# Mutations at the interface between a minibinder and a MarR family regulator

The target was a transcriptional regulator of the MarR family from Burkholderiaceae, and the sequence used may represent one domain of it.

Target sequence: MNDGSNVSSKVGVVPSLGYFLSTARNVLAARMDRAVAPLGLTSSQIGVILLLWYERARTPNEMSRVLSYDTGSMTRMLDRLERKGFLLRQRSQADRRVVELVLTPLGRDAAQQLPAAIAAVMDDQLRGFSAEEVTTLVHLLQRFIANDAETGAVCTGGECPGGAADGSSGKDSNDSNTGND

The starting design was a helical minibinder of 63 residues: GLLEALMKALKDAMAEGGSAEEIVRRFERAAERLIEEGYDPEETRKYARYYSIFFRLLMSPSN

Predicted complex (target, then binder):
């Protein structure tokens, strides 16, 4: 049994672990882009559509928080989705000063297809994997991500901005000062 | 169906917030409850794992 404190192997060979993680994400995004293109969506837009469909976020600010997007990026994405006819902004019935997001019939039709589309992409991408291999992959990714939390720290428990550890993943935040090797 | 129920469970878990680990734990518990409700155990666990991988790789903002 690994005692869990074993020093991780050093990254020093090509391809590196970081390369594989980035490439796996990009491959999945590209496969998902192709799968949803007939719906008029991109892979980056799926989260907004699904959160509205399941009524888990109703305002732009709620959407930004749940999806961990900055407000400007969310505004641009919502503008594109509205122009494409997937959603509308409208005033809340409960408080007319509040703007809420509502799926159009086109958006609802797309949302109904997304769970199966995602499953199909994953079925194809994981073809040949055993159930045990997929379970291991999930657990290893979970452990990798969990190590981002500092020992005893609770910032990743929802009190910190963005919900992810600062300083290693963000768009332009301080990356020229600290993220440069 | 099962895929819709699993995706709803994932979105519910995300909306409650917390760390990625906490979100995945809530999602995994919800998937097990679907099995108790009568969904096929093998299919439910298979697609729950798929959606967990999808969440980790694509549902976070990049940069």
């Amino acid at each position: 049994m690994n005692d869990g404190s074993n020093v991780s192997s050093k990254v020093g060979v090509v391809p590196s672990l970081g390369y594989f993680l980035s490439t796996a994400r990009n491959v999945l995004a590209a496969r998902m882009d192709r799968a949803v293109a007939p719906l008029g969506l991109t892979s980056s837009q799926i989260g907004v559509i699904l959160l509205l469909w399941y009524e888990r976020a109703r305002t732009p600010n709620e959407m930004s928080r749940v999806l961990s997007y900055d407000t400007g990026s969310m505004t641009r994405m919502l503008d594109r989705l509205e122009r494409k006819g997937f959603l509308l902004r409208q005033r809340s019935q409960a408080d007319r000063r509040v703007v809420e997001l509502v799926l159009t019939p086109l958006g609802r039709d797309a949302a109904q297809q997304l769970p199966a589309a995602i499953a199909a992409v994953m079925d194809d991408q994981l073809r040949g994997f055993s159930a045990e291999e997929v379970t291991t992959l999930v657990h290893l990714l979970q452990r990798f991500i969990a190590n981002d939390a500092e020992t005893g720290a609770v910032c990743t428990g929802g009190e910190c901005p963005g919900g992810a550890a600062d300083g290693s993943s963000g768009k332009d935040s301080n990356d020229s000062n600290t993220g440069n090797d | 169906g099962l895929l819709e129920a699993l995706m709803k469970a994932l979105k519910d878990a995300m909306a409650e917030g917390g760390s990625a680990e906490e979100i995945v734990r809530r999602f995994e518990r919800a998937a097990e409850r679907l099995i108790e409700e009568g969904y096929d155990p093998e299919e439910t666990r298979k697609y729950a794992r798929y959606y967990s991988i999808f969440f980790r790789l694509l549902m976070s903002p990049s940069n």

The site was mostly helical. It included hydrophobic target residues such as L28, M32, L50, I118, M122, L137, V138 and L141, along with polar ones such as Y54, R56, D123 and T135. Binder helix 3 ran past target residues 25–32 and 115–145, while helix 1 reached the region around target L50 and Y54.

All structures and binding outcomes here came from a structure prediction model, and none was measured experimentally. Each variant was made from, and compared with, the best design so far, called the template.

## E28→S and Y50→R

Together, E28→S and Y50→R were predicted to make the design bind far better. In binder helix 3, Y50 had rested against target M122, D123, L126 and V134, with a hydrogen bond to D123. Arginine kept the M122 and L126 contacts and formed a salt bridge with D123, a plausible gain for a side chain with an aliphatic stem and a charged tip. In helix 2, E28 had only grazed target V138, and serine made no lasting contact.

The pose also shifted. Binder E4 and M7 reached target W53, and binder M59 met target L50. Binder M7 and A15 left target Y54 and R56, respectively, and binder K8 no longer sat near the like charge of that arginine. Neither mutation could be credited alone, and both entered the template.

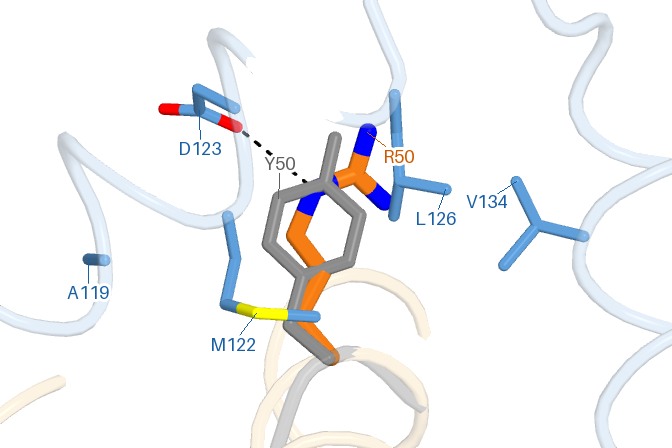
Binder Y50→R near target M122, D123 and L126, with the old side chain in gray, the new one in orange and target residues in blue. These views use one predicted model apiece and draw its polar contacts as dashes; a bond that most other predictions lack is treated as absent in the text.

## Y51→Q

Y51→Q was expected to hurt binding greatly. The helix 3 tyrosine had lain against target P115, I118 and A119 and hydrogen-bonded to the P115 backbone. With glutamine, the binder could not be placed reliably. Glutamine can donate a hydrogen bond, but probably lacked the reach and flat surface this patch required.

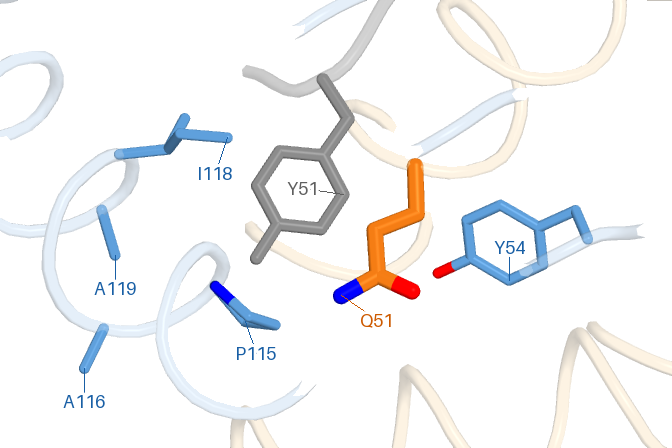
Binder Y51→Q with target P115, A116, I118 and A119.

## M59→E

The M59→E variant was predicted to bind much worse. Near the end of binder helix 3, methionine had touched target L50, whereas glutamate left the pose uncertain. A carboxylate is costly to shield from water, which may have made it a poor neighbor for this hydrophobic surface.

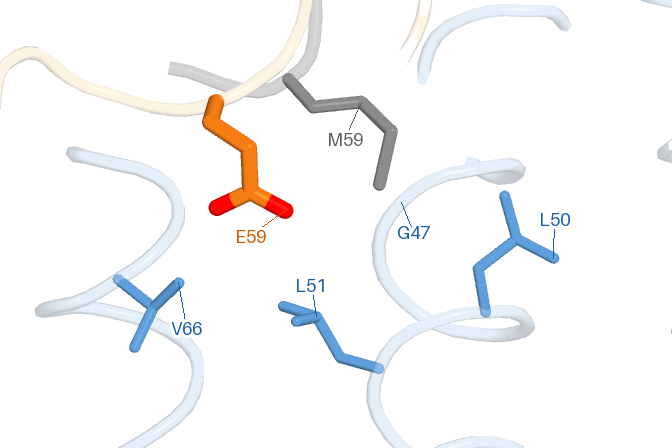
Binder M59→E with target G47, L50, L51 and V66.

## F54→I and P61→I

Combining F54→I with P61→I gave a design predicted to bind far worse. Binder F54 had fitted among target M32, I46, I118 and M122. The variant adopted a different pose, with I54 against target L50, Y54 and I118, while binder loop position 61 exchanged target Y69 for V66. Losing the aromatic ring may have undone the fit, but removing proline could also have loosened the loop, and the two effects were not separated.

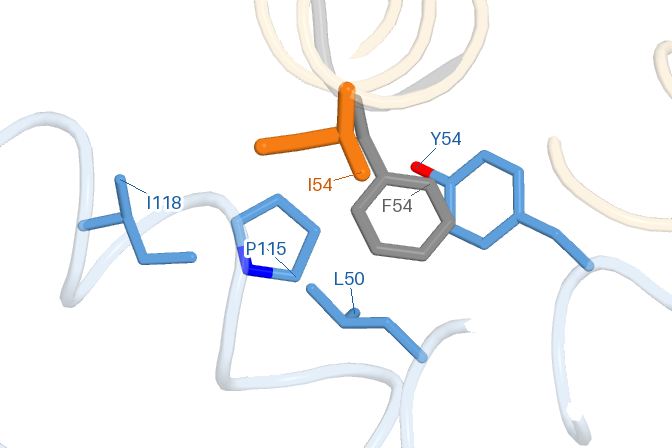
Binder F54→I near target L50, Y54, P115 and I118, with the old binder laid onto the new pose.

## I53→E

Binding was expected to suffer badly from I53→E. This helix 3 isoleucine had nestled against target M122, L137 and V138, and no dependable complex was modelled with glutamate. All three partners were nonpolar, so the mutation probably gave up a close hydrophobic fit while offering the new charge no compensation.

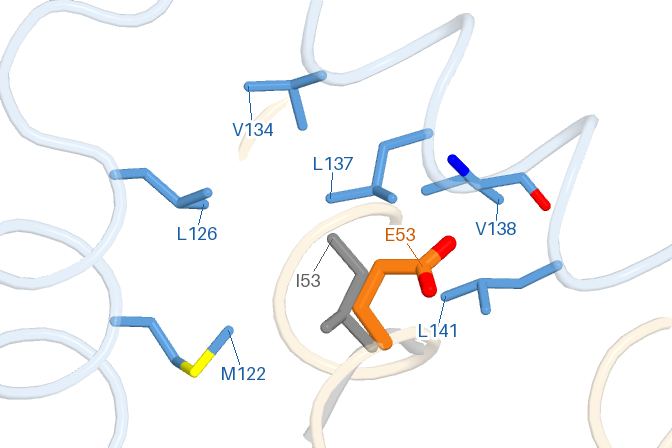
Binder I53→E near target M122, L137 and V138, with the variant laid onto the earlier design's pose.

## R49→K

With R49→K, the binder was predicted to bind much worse. The helix 3 arginine had stretched along target V134, T135 and V138 and hydrogen-bonded to T135. Lysine preserved the charge, yet the placement became unreliable, suggesting that arginine's length or its planar guanidinium group mattered.

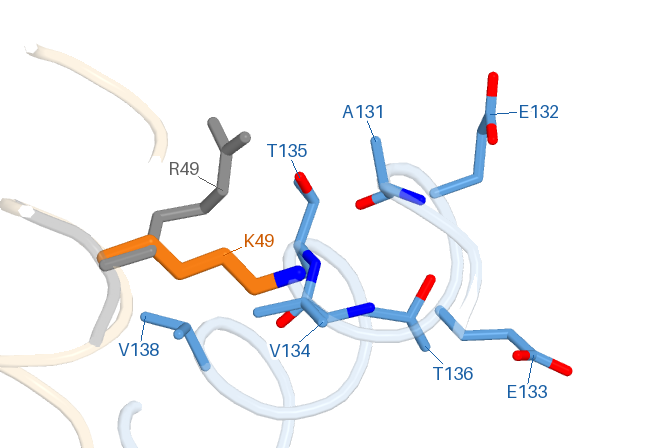
Binder R49→K near target V134, T135 and V138, with the variant laid onto the earlier design's pose.

## Y47→K

Y47→K was expected to hurt considerably. In binder helix 3, Y47 had covered target A119 and D123 and hydrogen-bonded to the aspartate. Lysine could in principle have paired with D123, but no convincing pose emerged. A flexible chain was apparently a poor substitute for a hydroxyl held on a rigid ring.

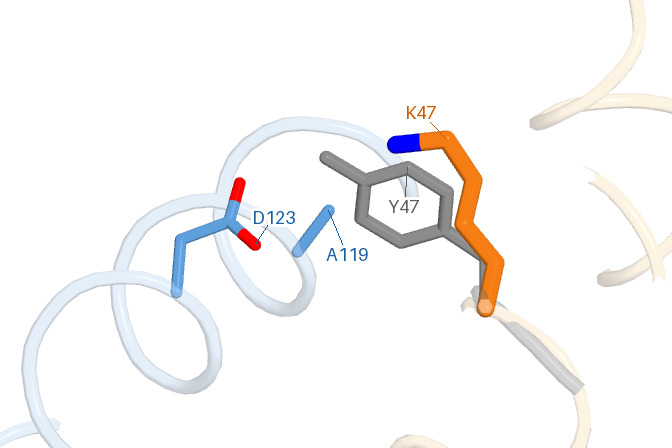
Binder Y47→K near target A119 and D123, with the variant laid onto the earlier design's pose.

## I53→V

The design carrying I53→V was predicted to bind far worse. Valine retained isoleucine's branched, nonpolar character and was just one carbon smaller, yet the binder's position was left unresolved. Taken with the glutamate result, this suggested that the surface formed by target M122, L137 and V138 required both hydrophobicity and enough bulk.

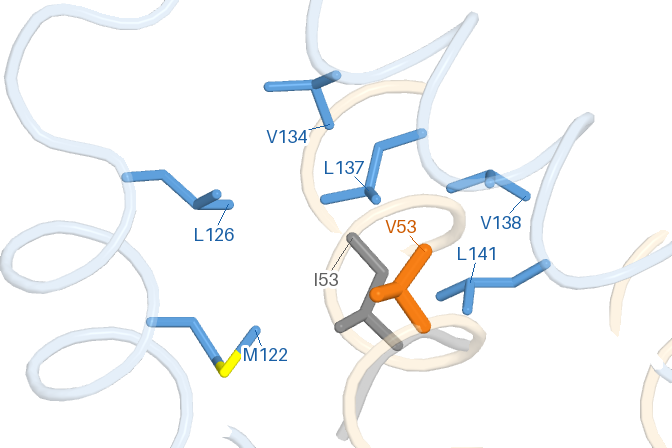
Binder I53→V near target M122, L137 and V138, with the variant laid onto the earlier design's pose.

## R49→L

R49→L, too, was expected to hurt binding severely. Leucine might have suited target V134 and V138, but it could not replace the hydrogen bond to T135, and the modelled complex was unreliable. Since lysine had also fared poorly, neither charge nor hydrophobicity alone appeared sufficient at this binder position.

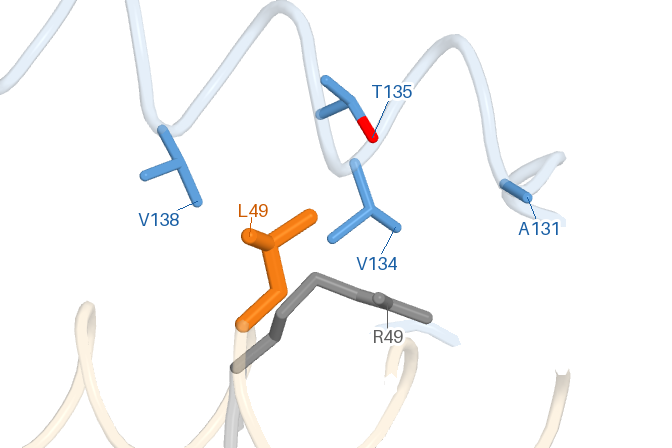
Binder R49→L with target A131, V134, T135 and V138.

## Y47→M

After Y47→M, the design was predicted to bind much worse. Methionine offered a nonpolar surface for target A119 but no donor for D123, and it yielded no trustworthy pose. Both replacements of binder Y47 thus pointed to the combination of ring and hydroxyl.

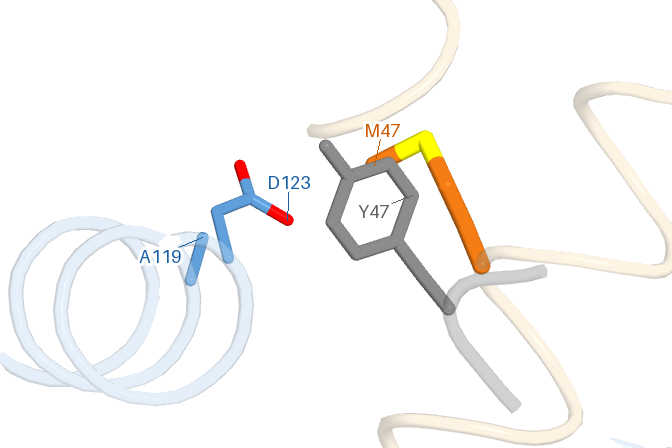
Binder Y47→M with target A119 and D123.

## L3→F

L3→F was expected to hurt by a wide margin. Near the start of binder helix 1, leucine had leaned on target A116 and A119, and with phenylalanine the model settled on no clear arrangement. Small alanines let helices approach closely, so the larger ring may not have fitted.

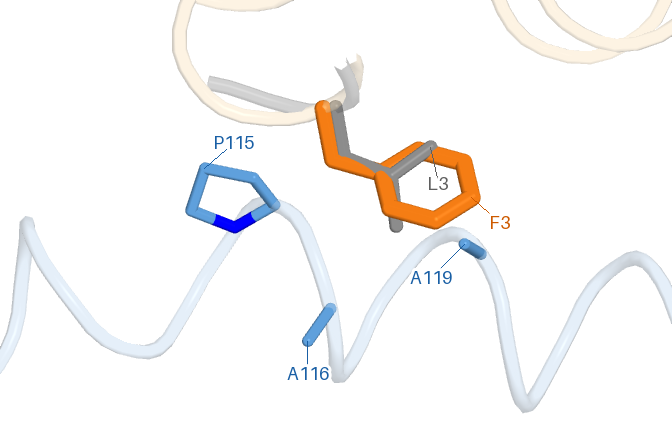
Binder L3→F near target P115, A116 and A119, with the variant laid onto the earlier design's pose.

## Y51→R

The Y51→R variant was predicted to bind far worse. Arginine was long enough to offer a hydrogen bond to the target P115 backbone, but it brought a charge to the nonpolar patch around I118 and A119, and the pose was uncertain. Like glutamine, it probably could not reproduce tyrosine's shape.

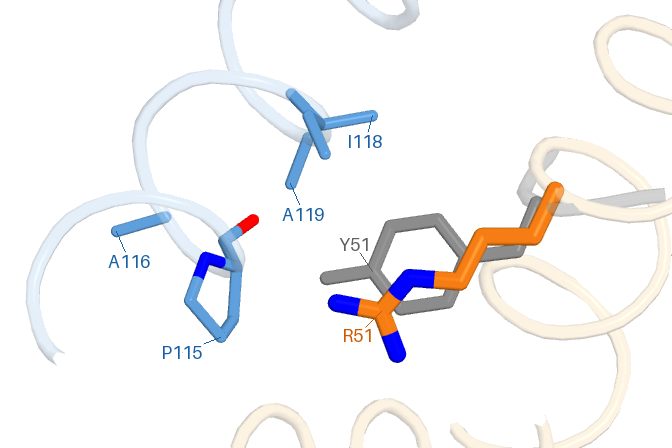
Binder Y51→R near target P115, I118 and A119, with the variant laid onto the earlier design's pose.

## L3→I and Y51→F

Made together, L3→I and Y51→F were expected to hurt greatly. Isoleucine changed the branching of the side chain facing target A116 and A119, while phenylalanine kept the ring at binder position 51 but removed the hydroxyl that had bonded to target P115. The binder was not placed with any certainty. Either mutation could have been responsible, so the hydroxyl's importance remained unproven.

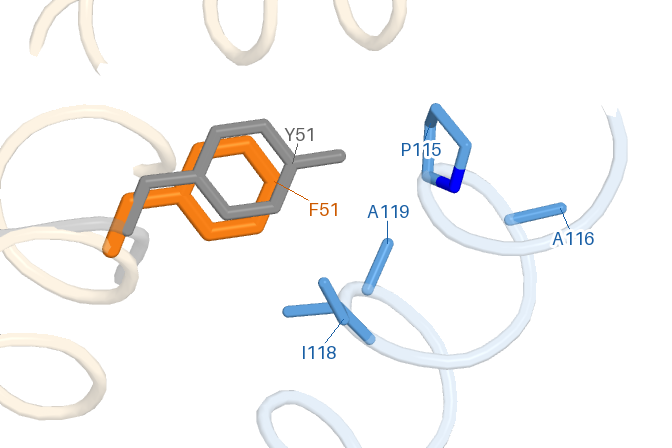
Binder Y51→F with target P115, A116, I118 and A119.

## D12→E and L58→N

The variant with D12→E and L58→N was predicted to bind much worse. In the template, helix 1 residue D12 had no persistent partner on the target, whereas L58 in helix 3 sat against target R25, L28, A29 and M32. No reliable pose was found. A polar amide on that largely nonpolar surface seemed the likelier cause, although D12→E could not be excluded.

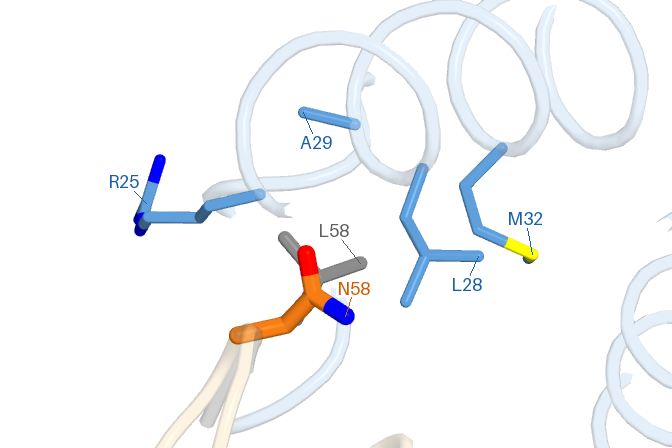
Binder L58→N near target R25, L28, A29 and M32, with the variant laid onto the earlier design's pose.

## L58→I

On its own, L58→I was expected to hurt binding heavily. Isoleucine matched leucine in size and hydrophobicity, but left the complex poorly defined. It branches closer to the backbone, which may have spoiled the fit against target L28, A29 and M32 or strained the binder's helix.

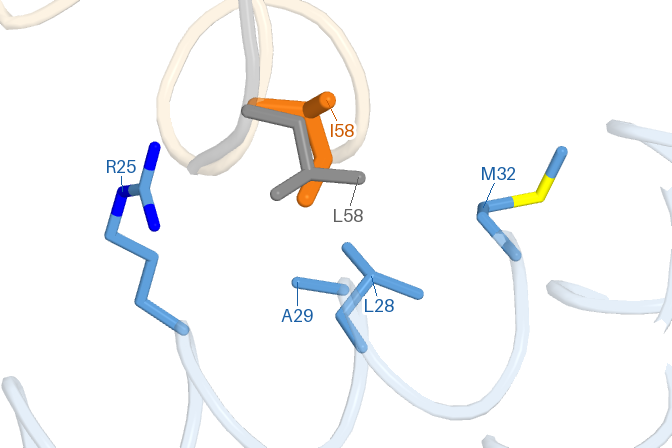
Binder L58→I near target R25, L28, A29 and M32, with the variant laid onto the earlier design's pose.

## K11→Y

With K11→Y, the design was predicted to bind better. The helix 1 lysine had merely brushed target L50, L51, W53 and Y54, while tyrosine settled against G47, L50, L51 and Y54. A broad ring probably suited this hydrophobic surface better than a flexible, charged chain.

Binder E4 also came to lie against target Y54 and hydrogen-bonded to it and to W53. Binder E4 and M7 lost their packing against W53, and binder M59 left target L50, so that methionine contact was apparently dispensable. This variant became the template.

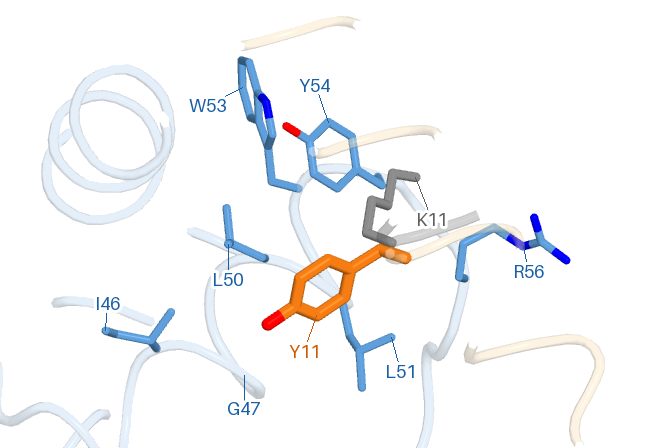
Binder K11→Y with target G47, L50, L51 and Y54.

## R56→L

The binder mutation R56→L was expected to help. In helix 3, arginine had touched target L141, Q142 and I145, without a hydrogen bond or salt bridge to them. Leucine retained only L141. Elsewhere, binder V24 gained contact with target Q142, and binder M14 lost target V66. The contacts alone did not explain the improvement, though removing an unpaired charge beside hydrophobic residues may have contributed. The mutation was kept.

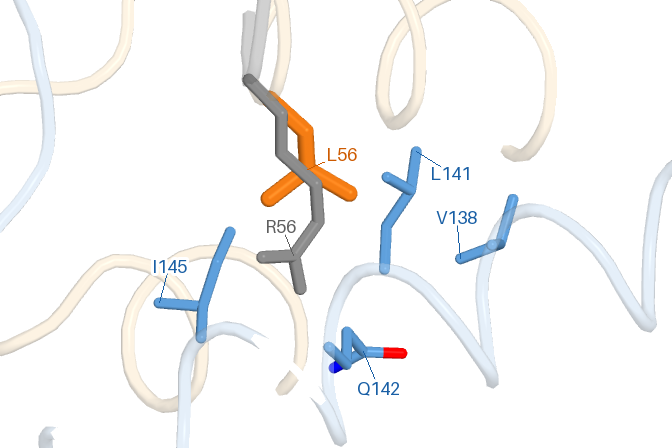
Binder R56→L with target V138, L141, Q142 and I145.

## The final design

The best design carried K11→Y, E28→S, Y50→R and R56→L. It was predicted to bind far better than the starting design, and its interface was modelled with confidence.

Final sequence: GLLEALMKALYDAMAEGGSAEEIVRRFSRAAERLIEEGYDPEETRKYARRYSIFFLLLMSPSN

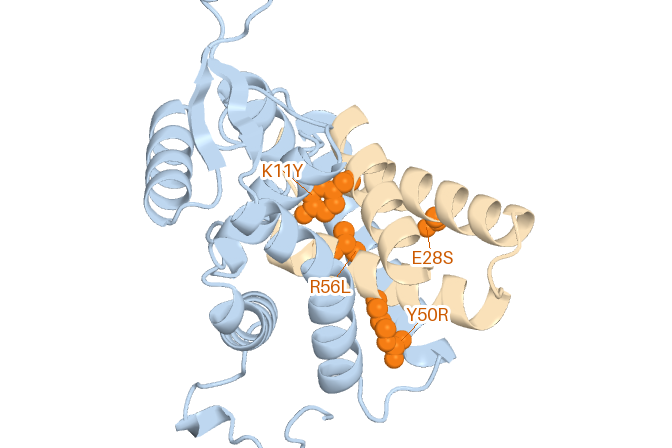
The whole final complex, with the target in pale blue, the binder in pale orange and the side chains that differ from the start as orange spheres.

## What the predictions favored against this target

Binder helix 3 carried most of the interface, and the predictions favored closely fitted hydrophobic side chains along it. These were I53 against target M122, L137 and V138, L58 against target L28, A29 and M32, and L56 against target L141. Binder F54 lay among target M32, I46, I118 and M122, although it was never mutated alone.

The favored polar residues combined packing with a specific bond. Binder Y47 hydrogen-bonded to target D123, binder R49 to target T135, and binder Y51 to the backbone of target P115. Binder R50 added a salt bridge to D123, though its predicted benefit was seen only alongside S28. On helix 1, the predictions favored leucine at position 3, facing target A116 and A119, and tyrosine at position 11, facing target L50, L51 and Y54.

The predictions disfavored glutamate at binder positions 53 and 59, flexible replacements for Y47 and Y51, and a bulkier ring at position 3. Even the conservative R49→K, I53→V and L58→I were expected to hurt greatly, suggesting that this site called for the right side-chain shape as well as the right chemistry.